The target, response regulator NasT from unclassified Lachnospiraceae: MGSVILAIPNQQTAGKISEILSRHDYTPDAMCMLGSEVLRAAGSYDYGVVIMTRRLRDMSYTELYEYLPEHFQLLVITSETDDYRPRDGLLRLSSPFKSSDLINTVDMMFSSLEGAVKKKRKPQRSLEDKMKIDKAKLLLMDRNDMTEPEAFRYIQKTSMDMGRTMVESAEMILMLNWDR

The starting minibinder, 67 residues long: SPADEVWSALKAMIERAKEIAEQLESEEEAERLQQRTFDRFPEIVEAFGRAQARASGDYVDIDRLSQ

In silico complex, binder last:
């Protein structure tokens, strides 16, 4: 049972993000002002996604990431580009962004979380799709010296930038590795 | 849509580069072309993503929404 926790101190921004999420069946289960409130809310759910800004009044996103339960992933919305480093379960969405970018990112985060939980209702096509994504990650790790989290994020960013699914992006990346 | 057009152009670029590489007698030149294509792909995707975000009327700007 997945959850969405929104932690955006600016009320107008929080409201807009909540509206976009709600239109796509991601109505926030909690709306928080503090990182401590997020951590307490996260304890009430089996897994989920936290969507926040870089800093809350009581802690930064890096501190919150360190405290988050293992079944939660963190999406940071920011206009700043400094100090970001890819980490497992920590993604960034650069402002300005399209509403579809937010939804595609959240879709991918839940797909990853539910894959780890072994979602029983996944279509058979999802297994083949996962294999393609894994192959694309291995290609990027081999050719570009990426870590696995960096490779996964690269595919996600390509998908977000092009309005494509993770599988479509993985397939395109695999086309780059033609036989010589 | 514009994203669809760019995606199709990227696919055509990859297919054309593959065709050229298959015709090259030098394996070193073929490998160099493949690596160049691999390097160019993310540059095009990133540039389009930034241009699309700035041009779209449905994007969210956290700084402007604070107004």

The binder's two helices lie across a largely hydrophobic target surface that includes Met162, Met172, Leu176 and Trp178. Its tail reaches a second patch, making backbone hydrogen bonds with target Ser95, Phe97 and Ser99. Every structure and binding outcome here comes from computation, not experiment. We compare each design with the baseline, the best one so far.

## F48L

Is F48L harmful or helpful? Neither, the prediction suggests, so the baseline stays. Binder Phe48, on the second helix, rests against target Met162, while the smaller leucine finds no lasting partner. That contact appears dispensable.

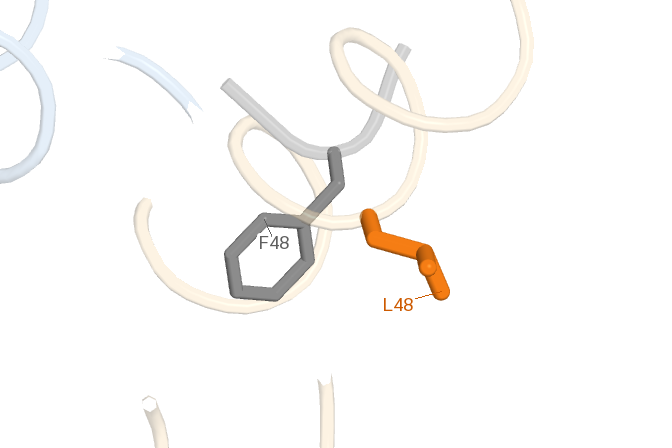
F48L has no target residue near enough to draw; close-ups show old side chains in gray, new ones in orange and target residues in blue. Here and below, any dashes link polar atoms that lie close in one sampled model; the text goes by what most predictions agree on, which may be fewer bonds.

## K11L

Does predicted binding rise after K11L? No, it stays about flat, and we keep lysine. On the binder's first helix, both side chains lie against target Met172 and Met175. Lysine's long carbon stem may already supply what leucine offers.

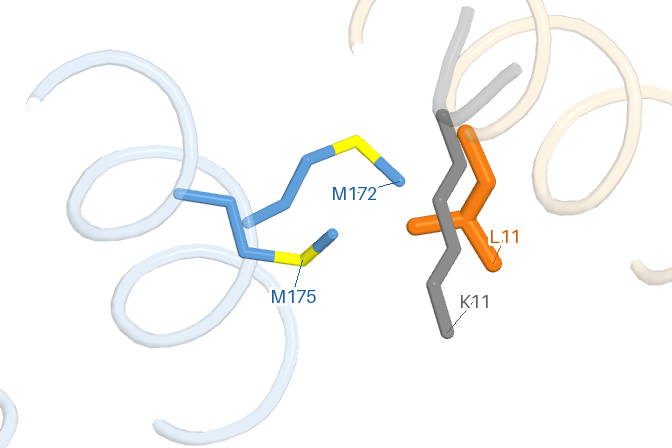
K11L beside target Met172 and Met175.

## F41K, G49A and I62Y

Should the F41K, G49A and I62Y design bind worse than the baseline? Yes, far worse by prediction, and we drop it.

Binder Phe41 meets target Thr158, Met172 and Leu176, and binder Gly49 grazes target Asp161. In the tail, Ile62 nestles among target Thr13, Ile77, Thr78 and Ser95. The variant cannot be placed reliably, so we can only suspect a buried lysine charge or a crowded tyrosine.

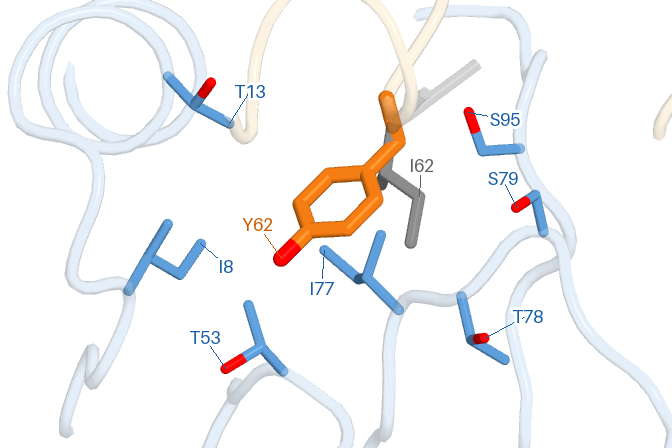
I62Y with target Thr13, Ile77, Ser95 and their neighbours.

## P42L

Does P42L hurt or help? It helps greatly, as modelled, and this design becomes the baseline.

Binder Pro42 touches target Tyr154; leucine keeps that contact and reaches target Asn144. Binder Ala3 and Phe41 also pick up target Met162 and Ile173, respectively. Proline cannot donate a helical hydrogen bond, so removing it may let the second helix settle better.

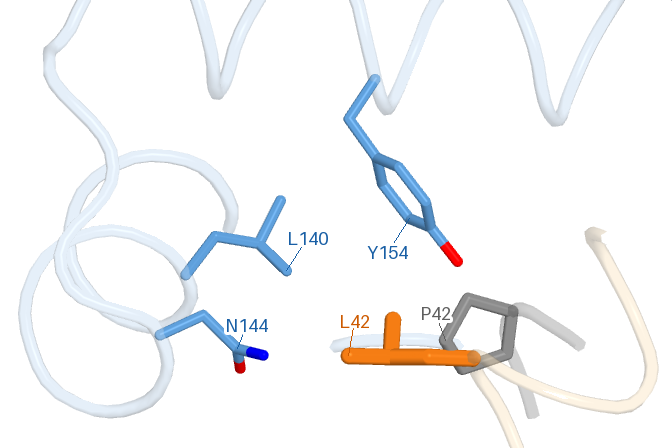
P42L near target Leu140, Asn144 and Tyr154.

## E15D, Q35K and L42Q

Do E15D, Q35K and L42Q raise predicted binding? No, it stays about level, and the baseline holds.

The shorter binder Asp15 only brushes target Met175, and binder Lys35 loses glutamine's hydrogen bond to target Arg143. Binder Gln42 still leans on target Tyr154, which binder Phe38 now reaches too. Leucine may therefore not be the only workable choice at 42.

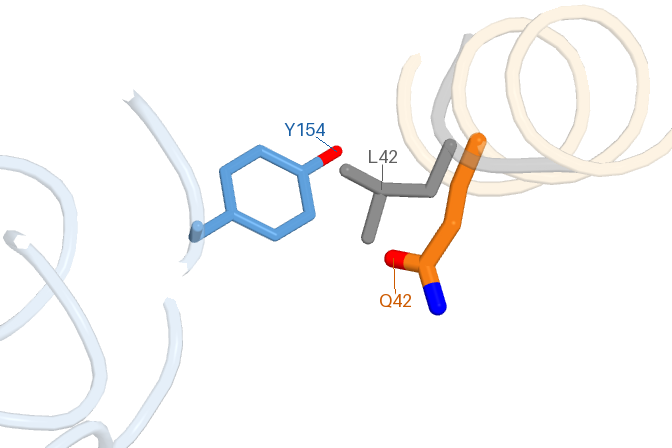
L42Q next to target Tyr154.

## K11E

Would we expect K11E to bind worse than the baseline? No, about the same, so lysine remains. Binder Glu11 keeps target Met172 but lets go of Met175. With positive, neutral and negative side chains faring alike, charge seems unimportant here.

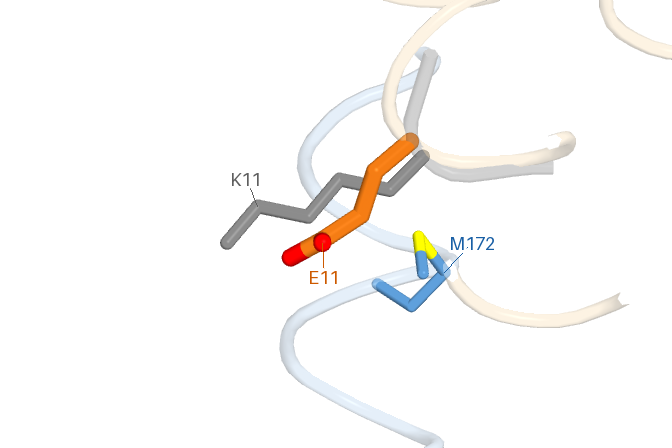
K11E alongside target Met172.

## Q35E, F38W and D58N

Are Q35E, F38W and D58N harmful or helpful? Helpful, the prediction says, and all three enter the baseline.

Like the phenylalanine before it, binder Trp38 sits against target Leu139, Leu140, Arg143 and Leu176. Its larger ring also reaches Ile173, and it hydrogen-bonds to Asn144. Binder Glu35 gives up the bond to target Arg143, while binder Asn58 retains the backbone bond to target Ser99. Tryptophan is a plausible contributor, but no design isolates it.

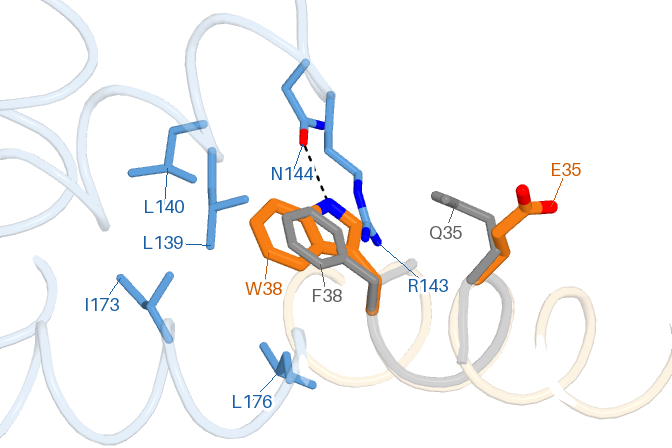
F38W and Q35E with target Leu139, Leu140, Arg143, Asn144, Ile173 and Leu176.

## W7H, A17Y and I62T

Does computed binding rise after W7H, A17Y and I62T? No, it falls steeply, and we keep none of them.

On the first helix, Trp7 spans target Met162, Arg164, Glu168, Ser169 and Met172. Histidine hydrogen-bonds to Arg164 but misses Glu168 and Ser169. Binder Tyr17 only skims target Trp178, where alanine fits, and binder Thr62 loses isoleucine's hold on the second patch. The whole binder shifts, making blame hard to divide.

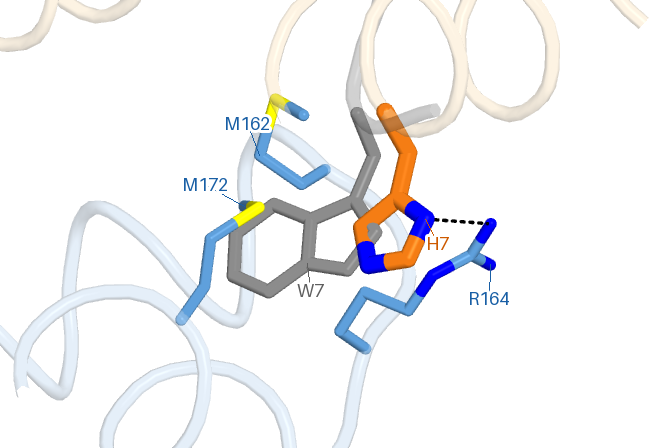
W7H beside target Met162, Arg164 and Met172.

## L10D, Y59R and D63K

Should L10D, Y59R and D63K leave binding weaker than the baseline's? Yes, much weaker in prediction, so we set them aside.

In the baseline, binder Leu10 lies at the fringe of target Met162 and Met172, binder Tyr59 rests on target Phe97 and Lys98, and binder Asp63 hydrogen-bonds to target Ser79. No dependable new arrangement emerges. Aspartate may resist its greasy surroundings, or target Lys98 may repel the more positive tail.

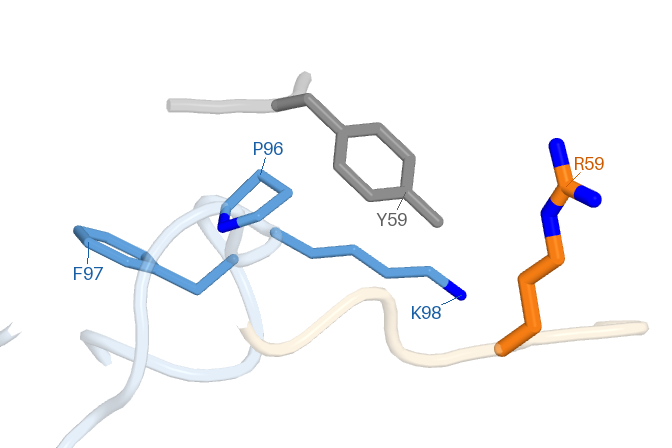
Y59R overlaid on the baseline pose near target Pro96, Phe97 and Lys98.

## R54K, D63E and Q67P

Do R54K, D63E and Q67P harm or help? Neither, as computed, and the baseline stands. Binder Glu63 preserves aspartate's hydrogen bond to target Ser79, while positions 54 and 67 have little or no contact to lose. Binder Asp61 loses its bond to target Ser95 without evident cost.

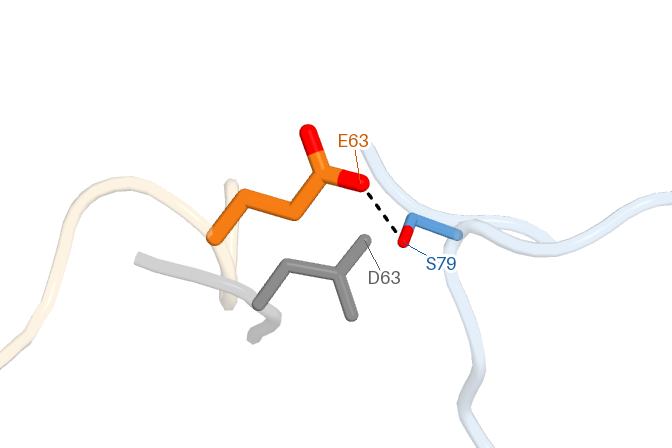
D63E next to target Ser79.

## I14H

Does modelled binding go up with I14H? No, it drops sharply, and isoleucine stays.

Ile14, on the binder's first helix, fits among target Met172, Met175, Leu176 and Trp178. Histidine gains a hydrogen bond to the Met175 backbone but loses Met172 and Leu176. This lone replacement suggests that a polar bond cannot repay the lost hydrophobic fit.

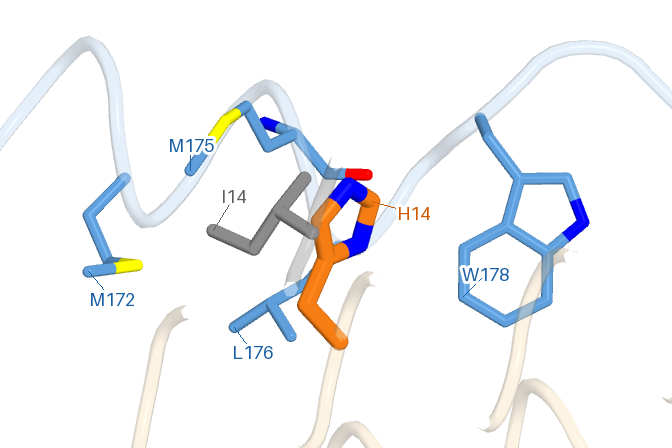
I14H among target Met172, Met175, Leu176 and Trp178.

## E31K, L42P and A53I

Is the E31K, L42P and A53I design expected to bind worse? No, about the same, leaving the baseline unchanged.

Binder Pro42 still touches target Tyr154, but the contacts that binder Ala3 and Phe41 gain with P42L disappear. Binder Lys31 loses a faint contact with target Arg180, which binder Leu24, Glu27 and Ala30 now engage. Binder Ile53 trades a backbone bond to target Lys98 for contact with Pro96. These additions may offset proline's return.

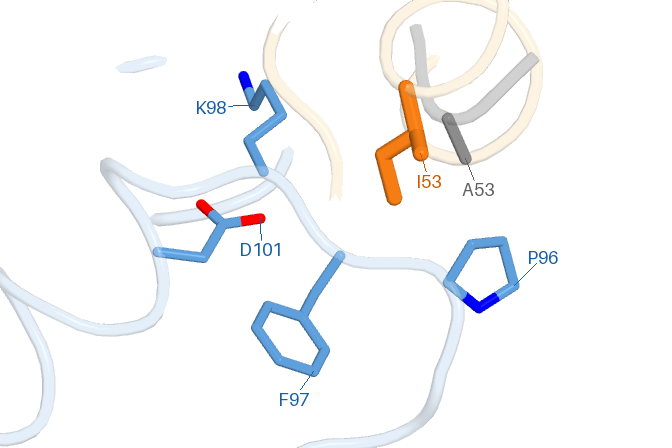
A53I with target Pro96, Phe97, Lys98 and Asp101.

## Q34D, F41L and S66Y

Are Q34D, F41L and S66Y harmful or helpful? Very harmful, by prediction, and we discard them.

Binder Gln34 hydrogen-bonds to the backbone of target Leu176 and Trp178; aspartate is shorter, and its side chain cannot donate such bonds. Leucine may underfill the space binder Phe41 occupies against target Met172, Ile173 and Leu176. Binder Ser66 hardly meets the target. With the variant's placement uncertain, these explanations remain guesses.

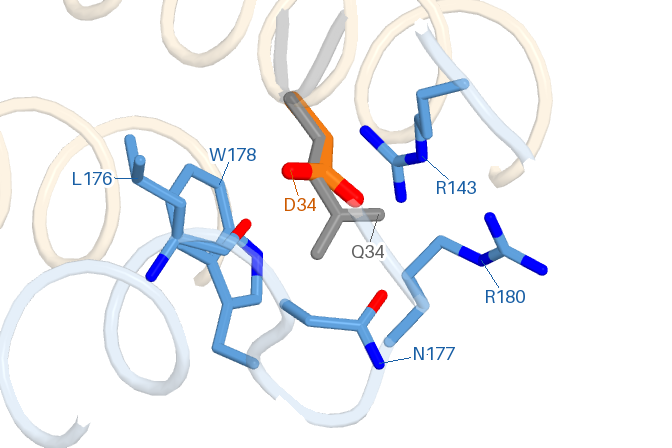
Q34D overlaid on the baseline pose by target Arg143, Leu176, Asn177, Trp178 and Arg180.

## D4E, K18A and I62M

Does predicted binding improve after D4E, K18A and I62M? No, it falls a long way, and the baseline remains.

At stake are binder Asp4's salt bridge to target Arg164, binder Lys18's contact with target Trp178, and binder Ile62's seat against target Thr13, Ile77 and Ser95. Unbranched methionine may fit that seat poorly, but there is no trustworthy pose to explain the loss.

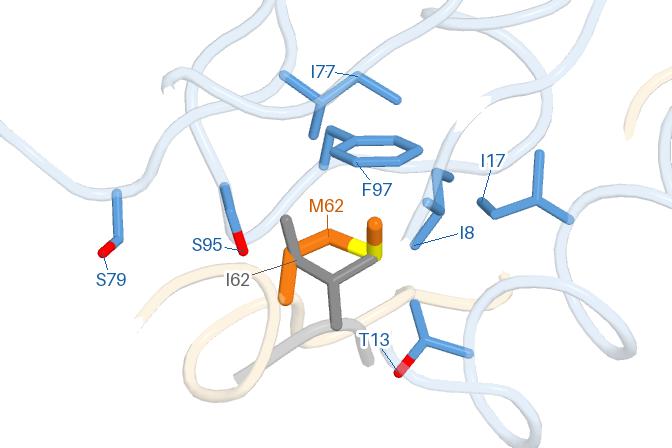
I62M with target Thr13, Ile77, Ser95, Phe97 and nearby residues.

## W7A, A53V and N58F

Should the W7A, A53V and N58F design bind worse than the baseline? Yes, it is predicted to be far worse, and we leave it behind.

Alanine removes the broad ring that binder Trp7 lays across target Met162, Arg164 and Met172, a likely cost. Binder Ala53 and Asn58 bond through their backbones to target Lys98 and Ser99, which bulkier side chains could disturb. The variant finds no convincing position, so the cause stays open.

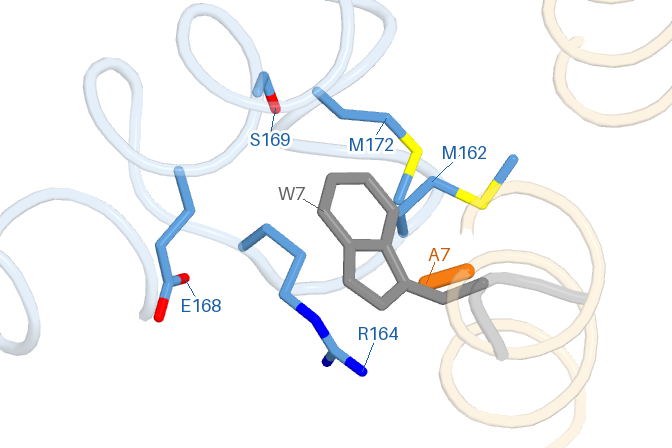
W7A overlaid on the baseline pose with target Met162, Arg164, Glu168, Ser169 and Met172.

## K18R, E31S and Y59N

Do K18R, E31S and Y59N hurt or help? They help, as modelled, and all three join the baseline.

Binder Arg18 lies against target Trp178 as lysine does, and its flat charged group may suit that ring. Binder Ser31 hydrogen-bonds to target Arg180, which glutamate only grazes. Binder Asn59 keeps target Lys98 but releases Phe97, which binder Ile62 now touches. We cannot credit any single replacement.

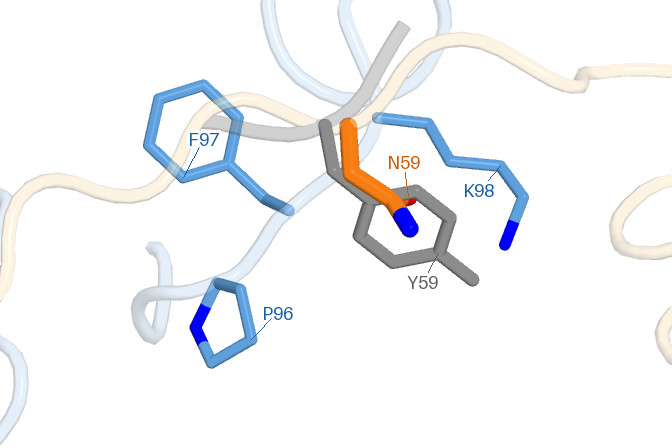
Y59N beside target Pro96, Phe97 and Lys98.

## What the target wants

The best design carries K18R, E31S, Q35E, F38W, P42L, D58N and Y59N, and is predicted to bind far better than the start, with a confidently modelled interface.

Its sequence: SPADEVWSALKAMIERAREIAEQLESEEEASRLQERTWDRFLEIVEAFGRAQARASGNNVDIDRLSQ

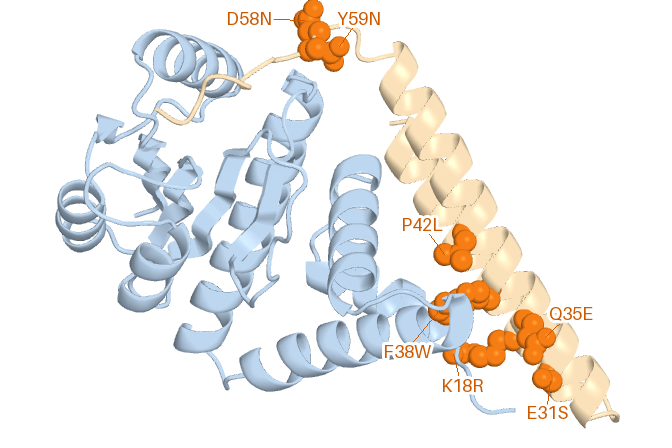
The final complex, with the target pale blue, the binder pale orange and side chains changed from the start as orange spheres.

The predictions favor a hydrophobic binder face over the target's methionine-rich surface: aromatic rings at 7, 38 and 41, and isoleucine at 14. They favor leucine over proline at 42, although glutamine and even proline are tolerated alongside other replacements. Toward the edge, they favor binder Gln34 bonding to the target backbone, with binder Arg18 and Ser31 meeting target Trp178 and Arg180. In the binder's tail, they favor backbone hydrogen bonds from 58, 60 and 62, with branched, nonpolar Ile62 filling the second patch. Of these preferences, only those at 14 and 42 rest on single replacements.

Binder positions 11 and 48 look permissive. The predictions argue against histidine at 14 and, less directly, against shrinking Trp7, putting charge at 10, 34 or 41, or replacing Ile62.